Mutating an antibody Fv against a Spirochaetales thioredoxin family protein

The target was a thioredoxin family protein from Spirochaetales, or possibly one domain of it: MTLQILGSGCPKCQALERSARQAVSKLQINAEIEKVTDVDTMMEMGMMVSPGFAIDGTLLHSGKVLTAEQIERAIQQRLENSK

The starting antibody Fv had these heavy and light variable domains: VH: EVQLVESGGGLVQPGGSLRLSCAASGFTFKGDAMNWVRQAPGKGLEWVGEIKRGNGKWTTHYAESVKGRFTISRDDSKNSLYLQMNSLKTEDTAVYYCARSLGGFGKDDDLTGGLDPWGQGTTVTVSS VL: DIVMTQTPLSLSVTPGQPASISCKSSQSLLDVFDDERLNWVLQKPGQSPQRLIYEASNRASGVPDRFSGSGSGTDFTLKISRVEAEDVGVYYCMQELEYITFGQGTKLEIK

Structure prediction before any mutation:
Amino acid sequence: MTLQILGSGCPKCQALERSARQAVSKLQINAEIEKVTDVDTMMEMGMMVSPGFAIDGTLLHSGKVLTAEQIERAIQQRLENSK
Amino acid sequence: EVQLVESGGGLVQPGGSLRLSCAASGFTFKGDAMNWVRQAPGKGLEWVGEIKRGNGKWTTHYAESVKGRFTISRDDSKNSLYLQMNSLKTEDTAVYYCARSLGGFGKDDDLTGGLDPWGQGTTVTVSS
Amino acid sequence: DIVMTQTPLSLSVTPGQPASISCKSSQSLLDVFDDERLNWVLQKPGQSPQRLIYEASNRASGVPDRFSGSGSGTDFTLKISRVEAEDVGVYYCMQELEYITFGQGTKLEIK
């Protein structure tokens, strides 16, 4: 499982990355966190407002810094739906 | 200014085919999720389907009433969305709208919901 | 499929009076990001539909503040504090949690 943080590395993007790291640590899962900064890639994933949050190439949310708890719920939902 | 313009509507017999187009202007068409919505005469709005980006590719989903008969596609080089309609039935008679799923780009507002803009619609009549 | 049920289906209102439209979903529209995936759409006579309210309670740009949305989970309400002549049209609730479905529409007329 790969979590993607979409954005230019702005303060909101950094805060979102911290939330993602906290969520992964709390869930004790084997997940990679990738920073996506390439503009064409971000647009191909459908991001219109920075920052973006994606799992395995699927954009799930954009425009806000998510909390670790919100990311935990998104990860758990994704894992349940993939079964 | 952000605009969507549908075209390709007309009169067709049951069992026939028709292809609708939706031309976009005033926004980047590359990553936008797009929808088709229809409205039968005197009736409410009915979602037809979507095309959206997921996992590095375009993914489509359809309402059950059109699944297997309608196909949504897009051509980013032409800023255009398409609806191929096959095996048309009289109940497919409607005004067809294209609409963008709003993700808000370049604005100060947090615009993360709904369909905006909507096109002006194109009329499809399926009649013998 | 998420079913959206609107009540009433028709409203006749004296200008200056309030109006209220109910929308109920067959399942909760709250997503994992705490966003209510409920929208309101207005179609004025002879026009294309337009976005009115998004995420249950946020007015789209240019929508007068006499329009307000409220509710959560499965129960949502659109209110117009003082109906004006230009408010005539059909109001739809629309969910976007799992694909998209619309309510049946509520036709608002001036009495």
């Amino acid at each position: 499982m790969t979590l993607q943080i979409l954005g230019s590395g702005c303060p909101k993007c950094q805060a979102l990355e911290r939330s993602a790291r906290q969520a992964v640590s709390k869930l004790q899962i084997n997940a990679e966190i990738e920073k996506v900064t390439d503009v064409d890639t971000m647009m191909e994933m459908g991001m219109m407002v920075s920052p973006g949050f994606a799992i395995d190439g699927t954009l799930l949310h954009s425009g806000k810094v998510l909390t670790a708890e919100q990311i935990e719920r998104a990860i758990q939902q994704r894992l349940e739906n993939s079964k | 200014e952000v605009q969507l313009v549908e075209s390709g509507g007309g009169l067709v017999q049951p069992g026939g085919s028709l292809r609708l187009s939706c031309a976009a202007s005033g926004f980047t068409f590359k990553g936008d999720a797009m929808n088709w919505v229809r409205q039968a005469p005197g009736k409410g709005l009915e979602w037809v389907g979507e095309i959206k980006r997921g996992n590095g590719k375009w993914t489509t989903h359809y309402a059950e009433s059109v699944k297997g008969r309608f196909t949504i596609s897009r051509d980013d080089s032409k800023n255009s969305l398409y609806l191929q309609m096959n095996s048309l039935k009289t109940e497919d008679t409607a005004v067809y709208y294209c609409a963008r799923s709003l993700g808000g780009f370049g604005k100060d507002d947090d615009l993360t919901g709904g369909l905006d803009p909507w096109g002006q619609g194109t009329t499809v009549t399926v009649s013998s | 499929d998420i079913v959206m049920t609107q009540t009433p289906l028709s409203l006749s209102v004296t200008p200056g009076q309030p109006a209220s439209i109910s929308c109920k979903s067959s399942q909760s529209l709250l997503d994992v990001f705490d966003d209510e995936r409920l929208n309101w759409v207005l179609q004025k006579p002879g026009q294309s539909p337009q976005r009115l309210i998004y995420e249950a309670s946020n007015r789209a740009s240019g929508v007068p503040d006499r329009f307000s949305g409220s509710g959560s989970g499965t129960d949502f309400t659109l209110k117009i504090s003082r109906v004006e002549a230009e408010d005539v049209g059909v109001y739809y609730c629309m969910q976007e949690l799992e694909y998209i479905t619309f309510g049946q529409g509520t036709k608002l007329e001036i009495k």

The site ran from target Met43, Glu44, Met48 and Val49, across a strand bearing Leu60, His61 and Ser62, to a helix carrying Gln70, Arg73 and Ala74. Antibody residues are labelled heavy or light and numbered sequentially along each chain.

At the start, light Phe33 lay against target Phe53, Leu60, His61, Leu66 and Ala74, and light Val32 against the helix. Light Asp34 and Asp35 formed salt bridges with target Arg73 and Lys64, respectively. Heavy Arg53 paired with target Glu44, and heavy Phe105 rested on target Met47 and Met48.

All structures and binding outcomes here were computed, not measured. Each variant was made from the best design so far, called the parent sequence, and its mutations were kept only if it ranked higher.

Heavy D32Q, in CDR-H1, was predicted to make the antibody bind far more tightly. The aspartate had only grazed target Met48, whereas the glutamine packed against it. A longer, uncharged side chain probably made a better neighbor for the nonpolar methionine. Elsewhere, heavy Lys30 gained packing and a salt bridge with target Glu44, and heavy Asn55 gained a hydrogen bond to target Thr58. This variant became the parent sequence.

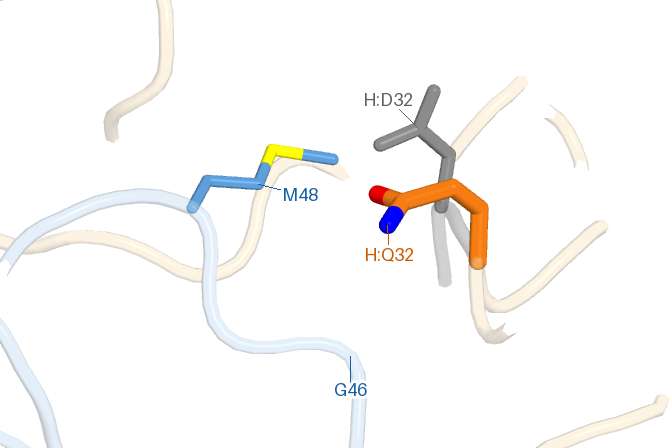
Heavy D32Q beside target Gly46 and Met48, with the old side chain gray, the new one orange and target residues blue. These views use one predicted model apiece and draw its polar contacts as dashes; the text follows the consensus of the predictions, so the two can differ.

Given light D34E, in CDR-L1, binding was expected to be greatly diminished. The aspartate had hydrogen-bonded to target Gln70 and paired with Arg73, but with glutamate the complex could not be modelled reliably. Since the charge was unchanged, the extra length may have spoiled the fit against the helix.

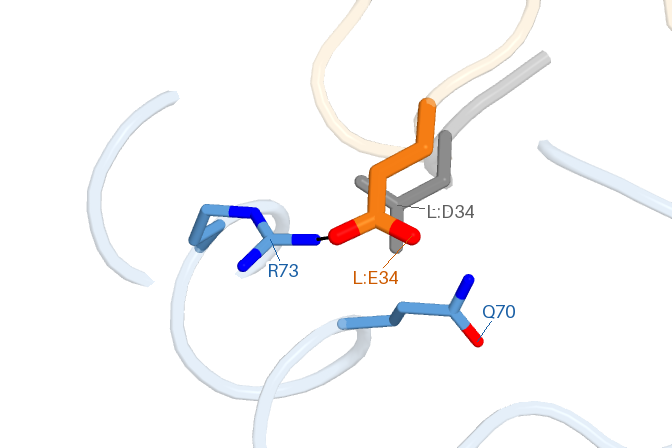
Light D34E with target Gln70 and Arg73.

Relative to the parent sequence, heavy F105E and L111I, both in CDR-H3, made the predicted interaction weaker. In the parent, heavy Phe105 now lay against target His61 and shared a backbone hydrogen bond with Ser62; glutamate only brushed them. Heavy Gly103 also lost its bond to target Ser62. Isoleucine kept the leucine's contacts with target Met48 and Val49, so the visible losses lay along the strand, though neither mutation could be blamed alone.

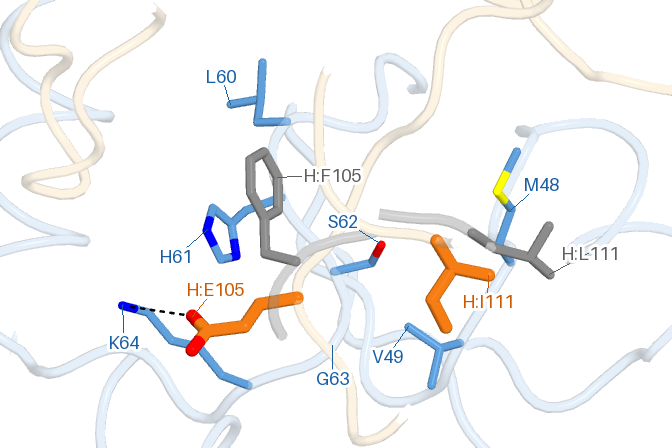
Heavy F105E and L111I with target Met48, Val49 and Leu60 through Lys64.

With heavy G31W, in CDR-H1, the antibody was computed to bind much more loosely. The glycine had made only glancing contact with target Met43 through Gly46. Tryptophan pressed against Met43, Glu44 and Gly46, but heavy Lys30 lost its packing with target Glu44, as did heavy Arg100 and Leu102 with target Met48. The bulky ring apparently made its contacts at its neighbors' expense.

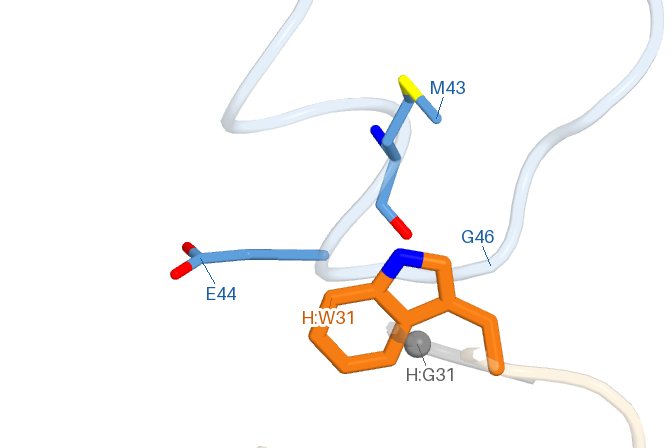
Heavy G31W with target Met43, Glu44 and Gly46.

For light D34P, the prediction was sharply reduced binding. No dependable bound arrangement emerged, so there were no new contacts to inspect. Proline cannot supply the aspartate's hydrogen bond to target Gln70 or its salt bridge with Arg73, and its ring may also have distorted the loop.

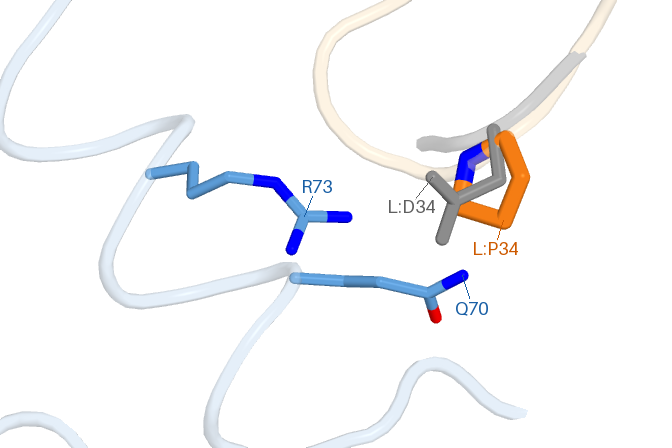
Light D34P, laid onto the parent's pose, with target Gln70 and Arg73.

Heavy L111N weakened the modelled interaction compared with the parent sequence. Leucine had nestled against target Met48 and Val49, while asparagine found no lasting contact, suggesting that a polar amide was poorly matched to this hydrophobic patch. Heavy Arg100 also came away from target Met48, and heavy Gly103 and Phe105 lost their backbone bonds to target Ser62.

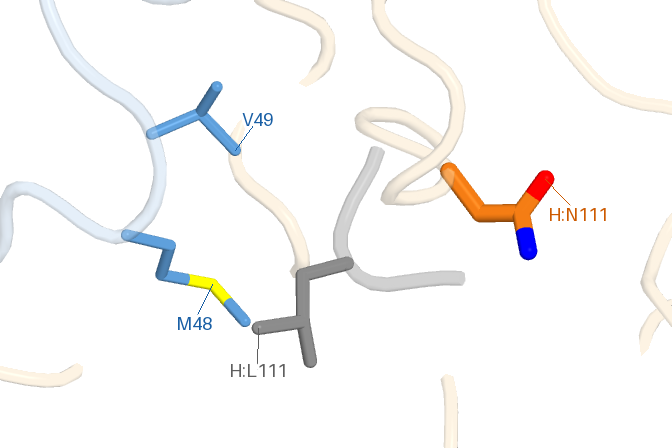
Heavy L111N with target Met48 and Val49.

The variant combining heavy S101G and light E96D was predicted to bind far more loosely. Heavy Ser101 had scarcely reached target Met48, and glycine held no contact; light position 96 had none in either form. Yet heavy Gln32, Arg100 and Leu102 all lost their packing against Met48. One or both mutations may have removed support for the loops around that methionine.

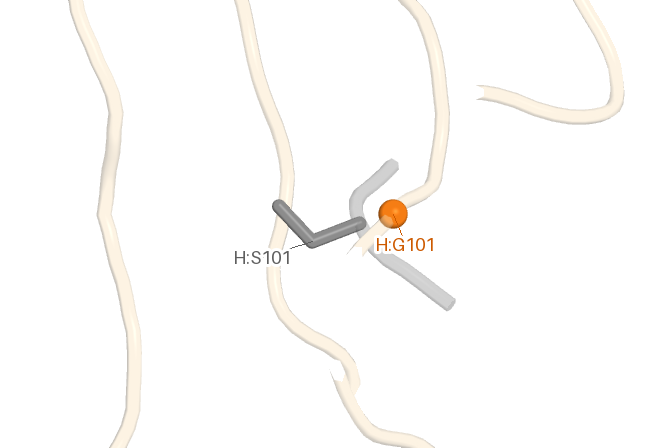
Heavy S101G, with no target residue near enough to be drawn.

Given heavy K30W and D109L, expected binding fell steeply. Tryptophan gave up the lysine's packing and salt bridge with target Glu44 and merely skimmed Met43, while leucine lost the aspartate's faint contact with target Val49. Heavy Arg100 and Leu102 left target Met48, and heavy Gly103 lost its bond to target Ser62. Removing the charge pair plausibly contributed, although that was not tested separately.

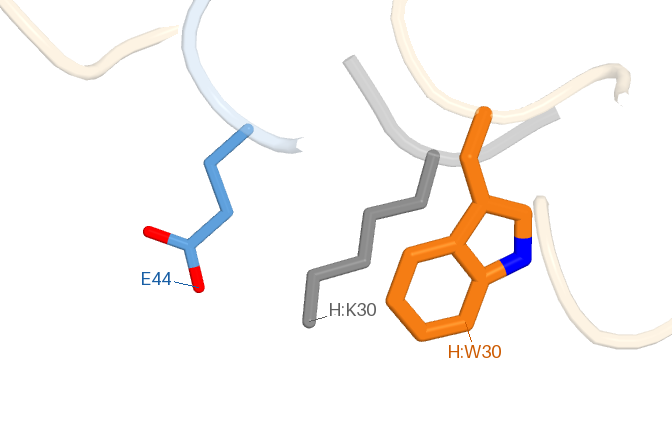
Heavy K30W with target Glu44.

Against the parent sequence, heavy T112L with light F33D made the computed interaction much weaker. The variant could not be placed on the target with confidence. Heavy Thr112 had made no consistent contact, whereas light Phe33 had covered the largely hydrophobic surface around target Phe53, Leu60 and Leu66. A small, charged residue there was the likelier cause, though the pairing left this unproven.

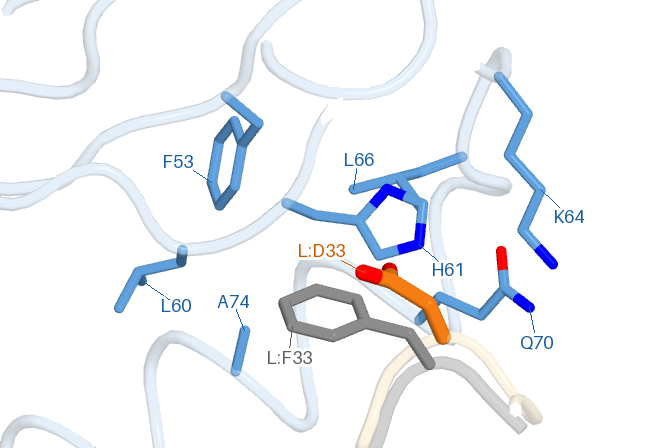
Light F33D, laid onto the parent's pose, with target residues including Phe53, Leu60, His61, Leu66 and Ala74.

Heavy F105T with light F33Q was predicted to loosen binding greatly. Both phenylalanines had touched target His61, and the light-chain ring had also covered the adjoining hydrophobic surface. With polar residues in their places, the modelled complex was too uncertain to interpret. Glutamine was probably a poor match for that surface, but the threonine's share was unknown.

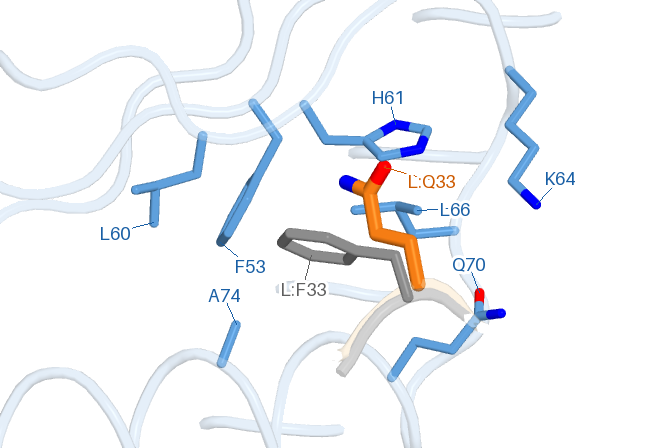
Light F33Q, superimposed on the parent's pose, with target residues including Phe53, Leu60, His61, Leu66 and Ala74.

With heavy T28L and light V32H, binding was expected to be far poorer. Heavy Thr28 had rested on target Met43. Light Val32 had fitted against target Arg73, Ala74 and Gln77, with its backbone hydrogen-bonded to Arg73. The variant yielded no trustworthy binding geometry; either larger side chain might have crowded its part of the site.

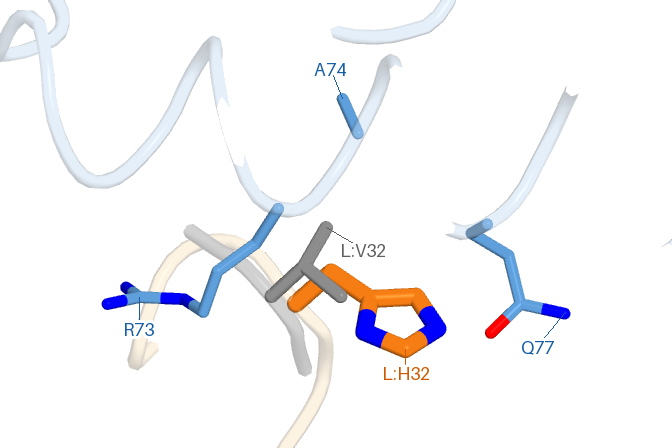
Light V32H with target Arg73, Ala74 and Gln77.

Relative to the parent sequence, heavy G104T and F105S left the predicted interaction about as strong. The ring's contact with target His61 disappeared, as did the bond from heavy Gly103 to target Ser62 and the salt bridge from light Asp35 to target Lys64. However, the threonine backbone and the new serine both hydrogen-bonded to the backbone of Ser62, which may have compensated. The pair was not carried forward.

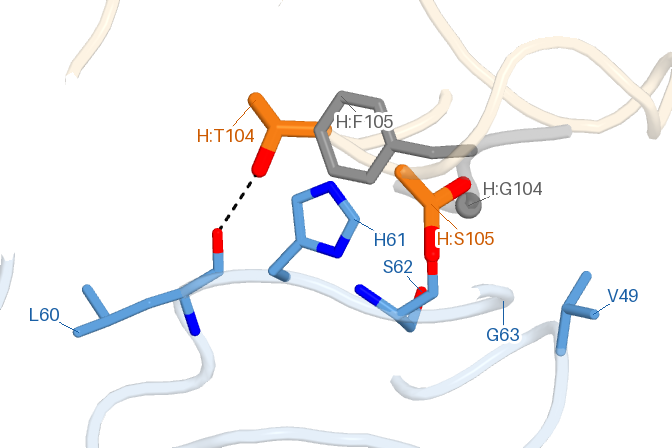
Heavy G104T and F105S with target Val49 and Leu60 through Gly63.

Carrying heavy N55Y and L111M, the antibody was modelled as binding more loosely. In CDR-H2, tyrosine kept the backbone bond to target Thr58 but traded the asparagine's side-chain hydrogen bonds with Thr58 and Arg78 for packing against Arg78. Methionine, like leucine, contacted target Met48 and Val49, while heavy Gly103 lost its bond to target Ser62. The lost hydrogen bonds offered one explanation, but either mutation could have been responsible.

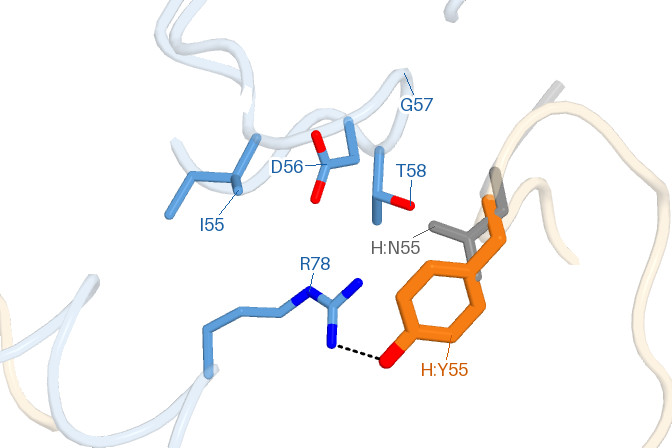
Heavy N55Y with target Ile55 through Thr58 and Arg78.

Given heavy N55D, expected binding was essentially unaltered. Aspartate, close to asparagine in shape, preserved the bonds to target Thr58 and turned the hydrogen bond with Arg78 into a salt bridge. The cost of stripping water from a charged group may have cancelled any gain. The parent sequence stayed as it was.

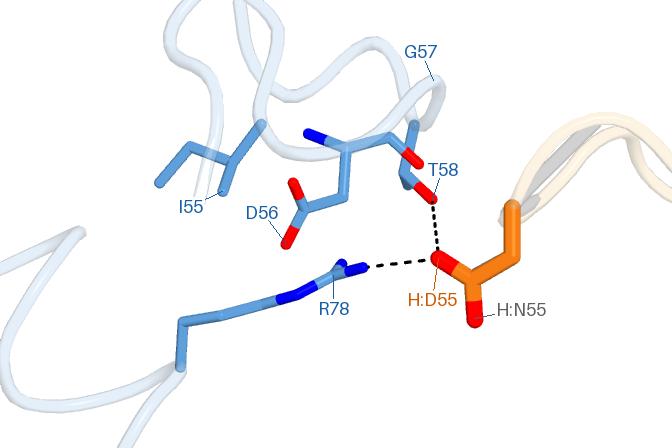
Heavy N55D with target Ile55 through Thr58 and Arg78.

Compared with the parent sequence, heavy G54E and F105G made the predicted interaction stronger. Heavy Gly54 had grazed target Gly57 and Thr58, and glutamate likewise only brushed Thr58. Heavy Gly105 gave up the phenylalanine's packing with target His61 and backbone bond to Ser62, and heavy Gly103 lost its Ser62 bond too. Meanwhile, heavy Gln32 gained a hydrogen bond to the backbone of target Gly46. Contacts at the mutated positions did not explain the improvement, and neither mutation could be credited alone. Both entered the parent sequence.

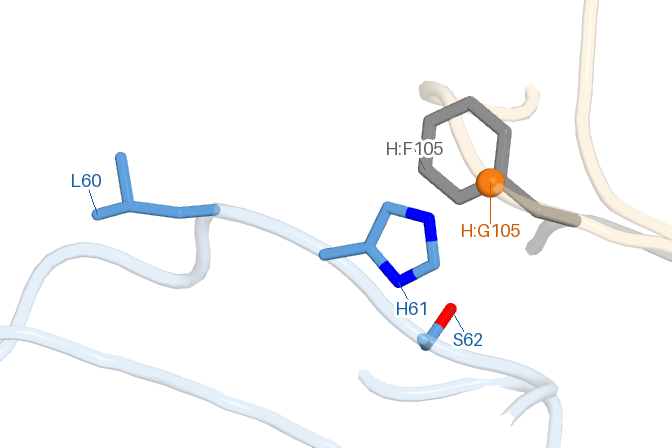
Heavy F105G with target Leu60, His61 and Ser62.

Heavy G105L was predicted to make this new parent bind more loosely. Leucine packed against target His61, where glycine had hardly reached His61 or Ser62, so added contact did not translate into a better ranking. The loop may have benefited from glycine's small size or backbone freedom.

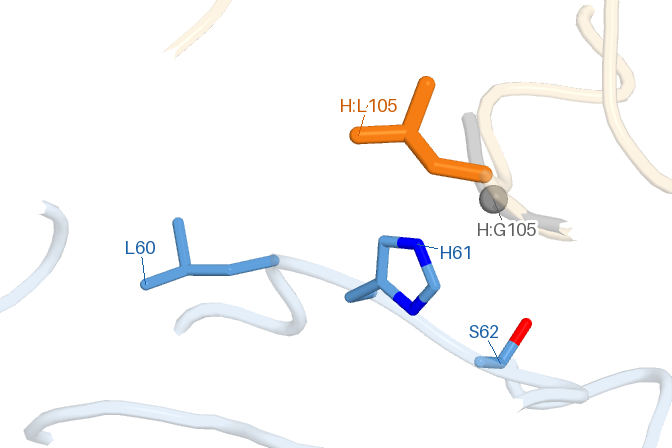
Heavy G105L with target Leu60, His61 and Ser62.

The best design overall carried heavy D32Q, G54E and F105G, had a confidently modelled interface and was predicted to bind far better than the start: VH: EVQLVESGGGLVQPGGSLRLSCAASGFTFKGQAMNWVRQAPGKGLEWVGEIKRENGKWTTHYAESVKGRFTISRDDSKNSLYLQMNSLKTEDTAVYYCARSLGGGGKDDDLTGGLDPWGQGTTVTVSS VL: DIVMTQTPLSLSVTPGQPASISCKSSQSLLDVFDDERLNWVLQKPGQSPQRLIYEASNRASGVPDRFSGSGSGTDFTLKISRVEAEDVGVYYCMQELEYITFGQGTKLEIK

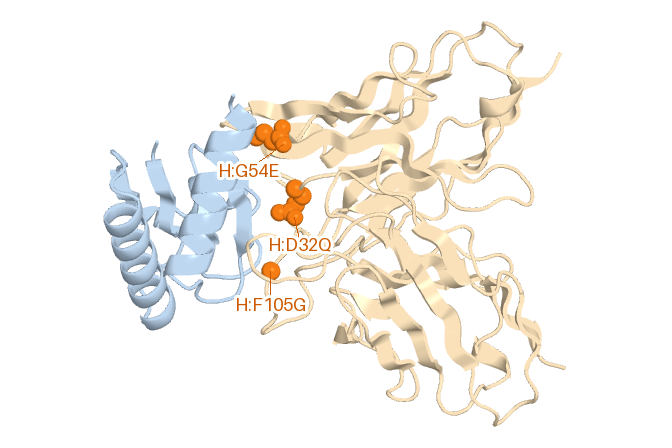
The whole final complex, with the target pale blue, the antibody pale orange and side chains that differ from the start as orange spheres.

Taken together, the predictions favored an intact CDR-L1: compact light Val32 against the helix, aromatic light Phe33 on the hydrophobic surface, and light Asp34 and Asp35 facing target Arg73 and Lys64. The evidence was most direct for light Asp34, where even glutamate fared badly. Around target Met48, they favored neutral heavy Gln32 and hydrophobic heavy Leu102 and Leu111, with positive heavy Lys30 opposite target Glu44. Heavy position 55 accepted asparagine or aspartate, both short hydrogen-bonding residues, beside target Thr58 and Arg78. Heavy position 105 needed no large side chain and did best as glycine, in a design that also had heavy Glu54. The changes to avoid were great bulk at heavy position 31, a polar residue at heavy position 111 and probably at light position 33, and mutations that pulled the heavy-chain loops away from target Met48.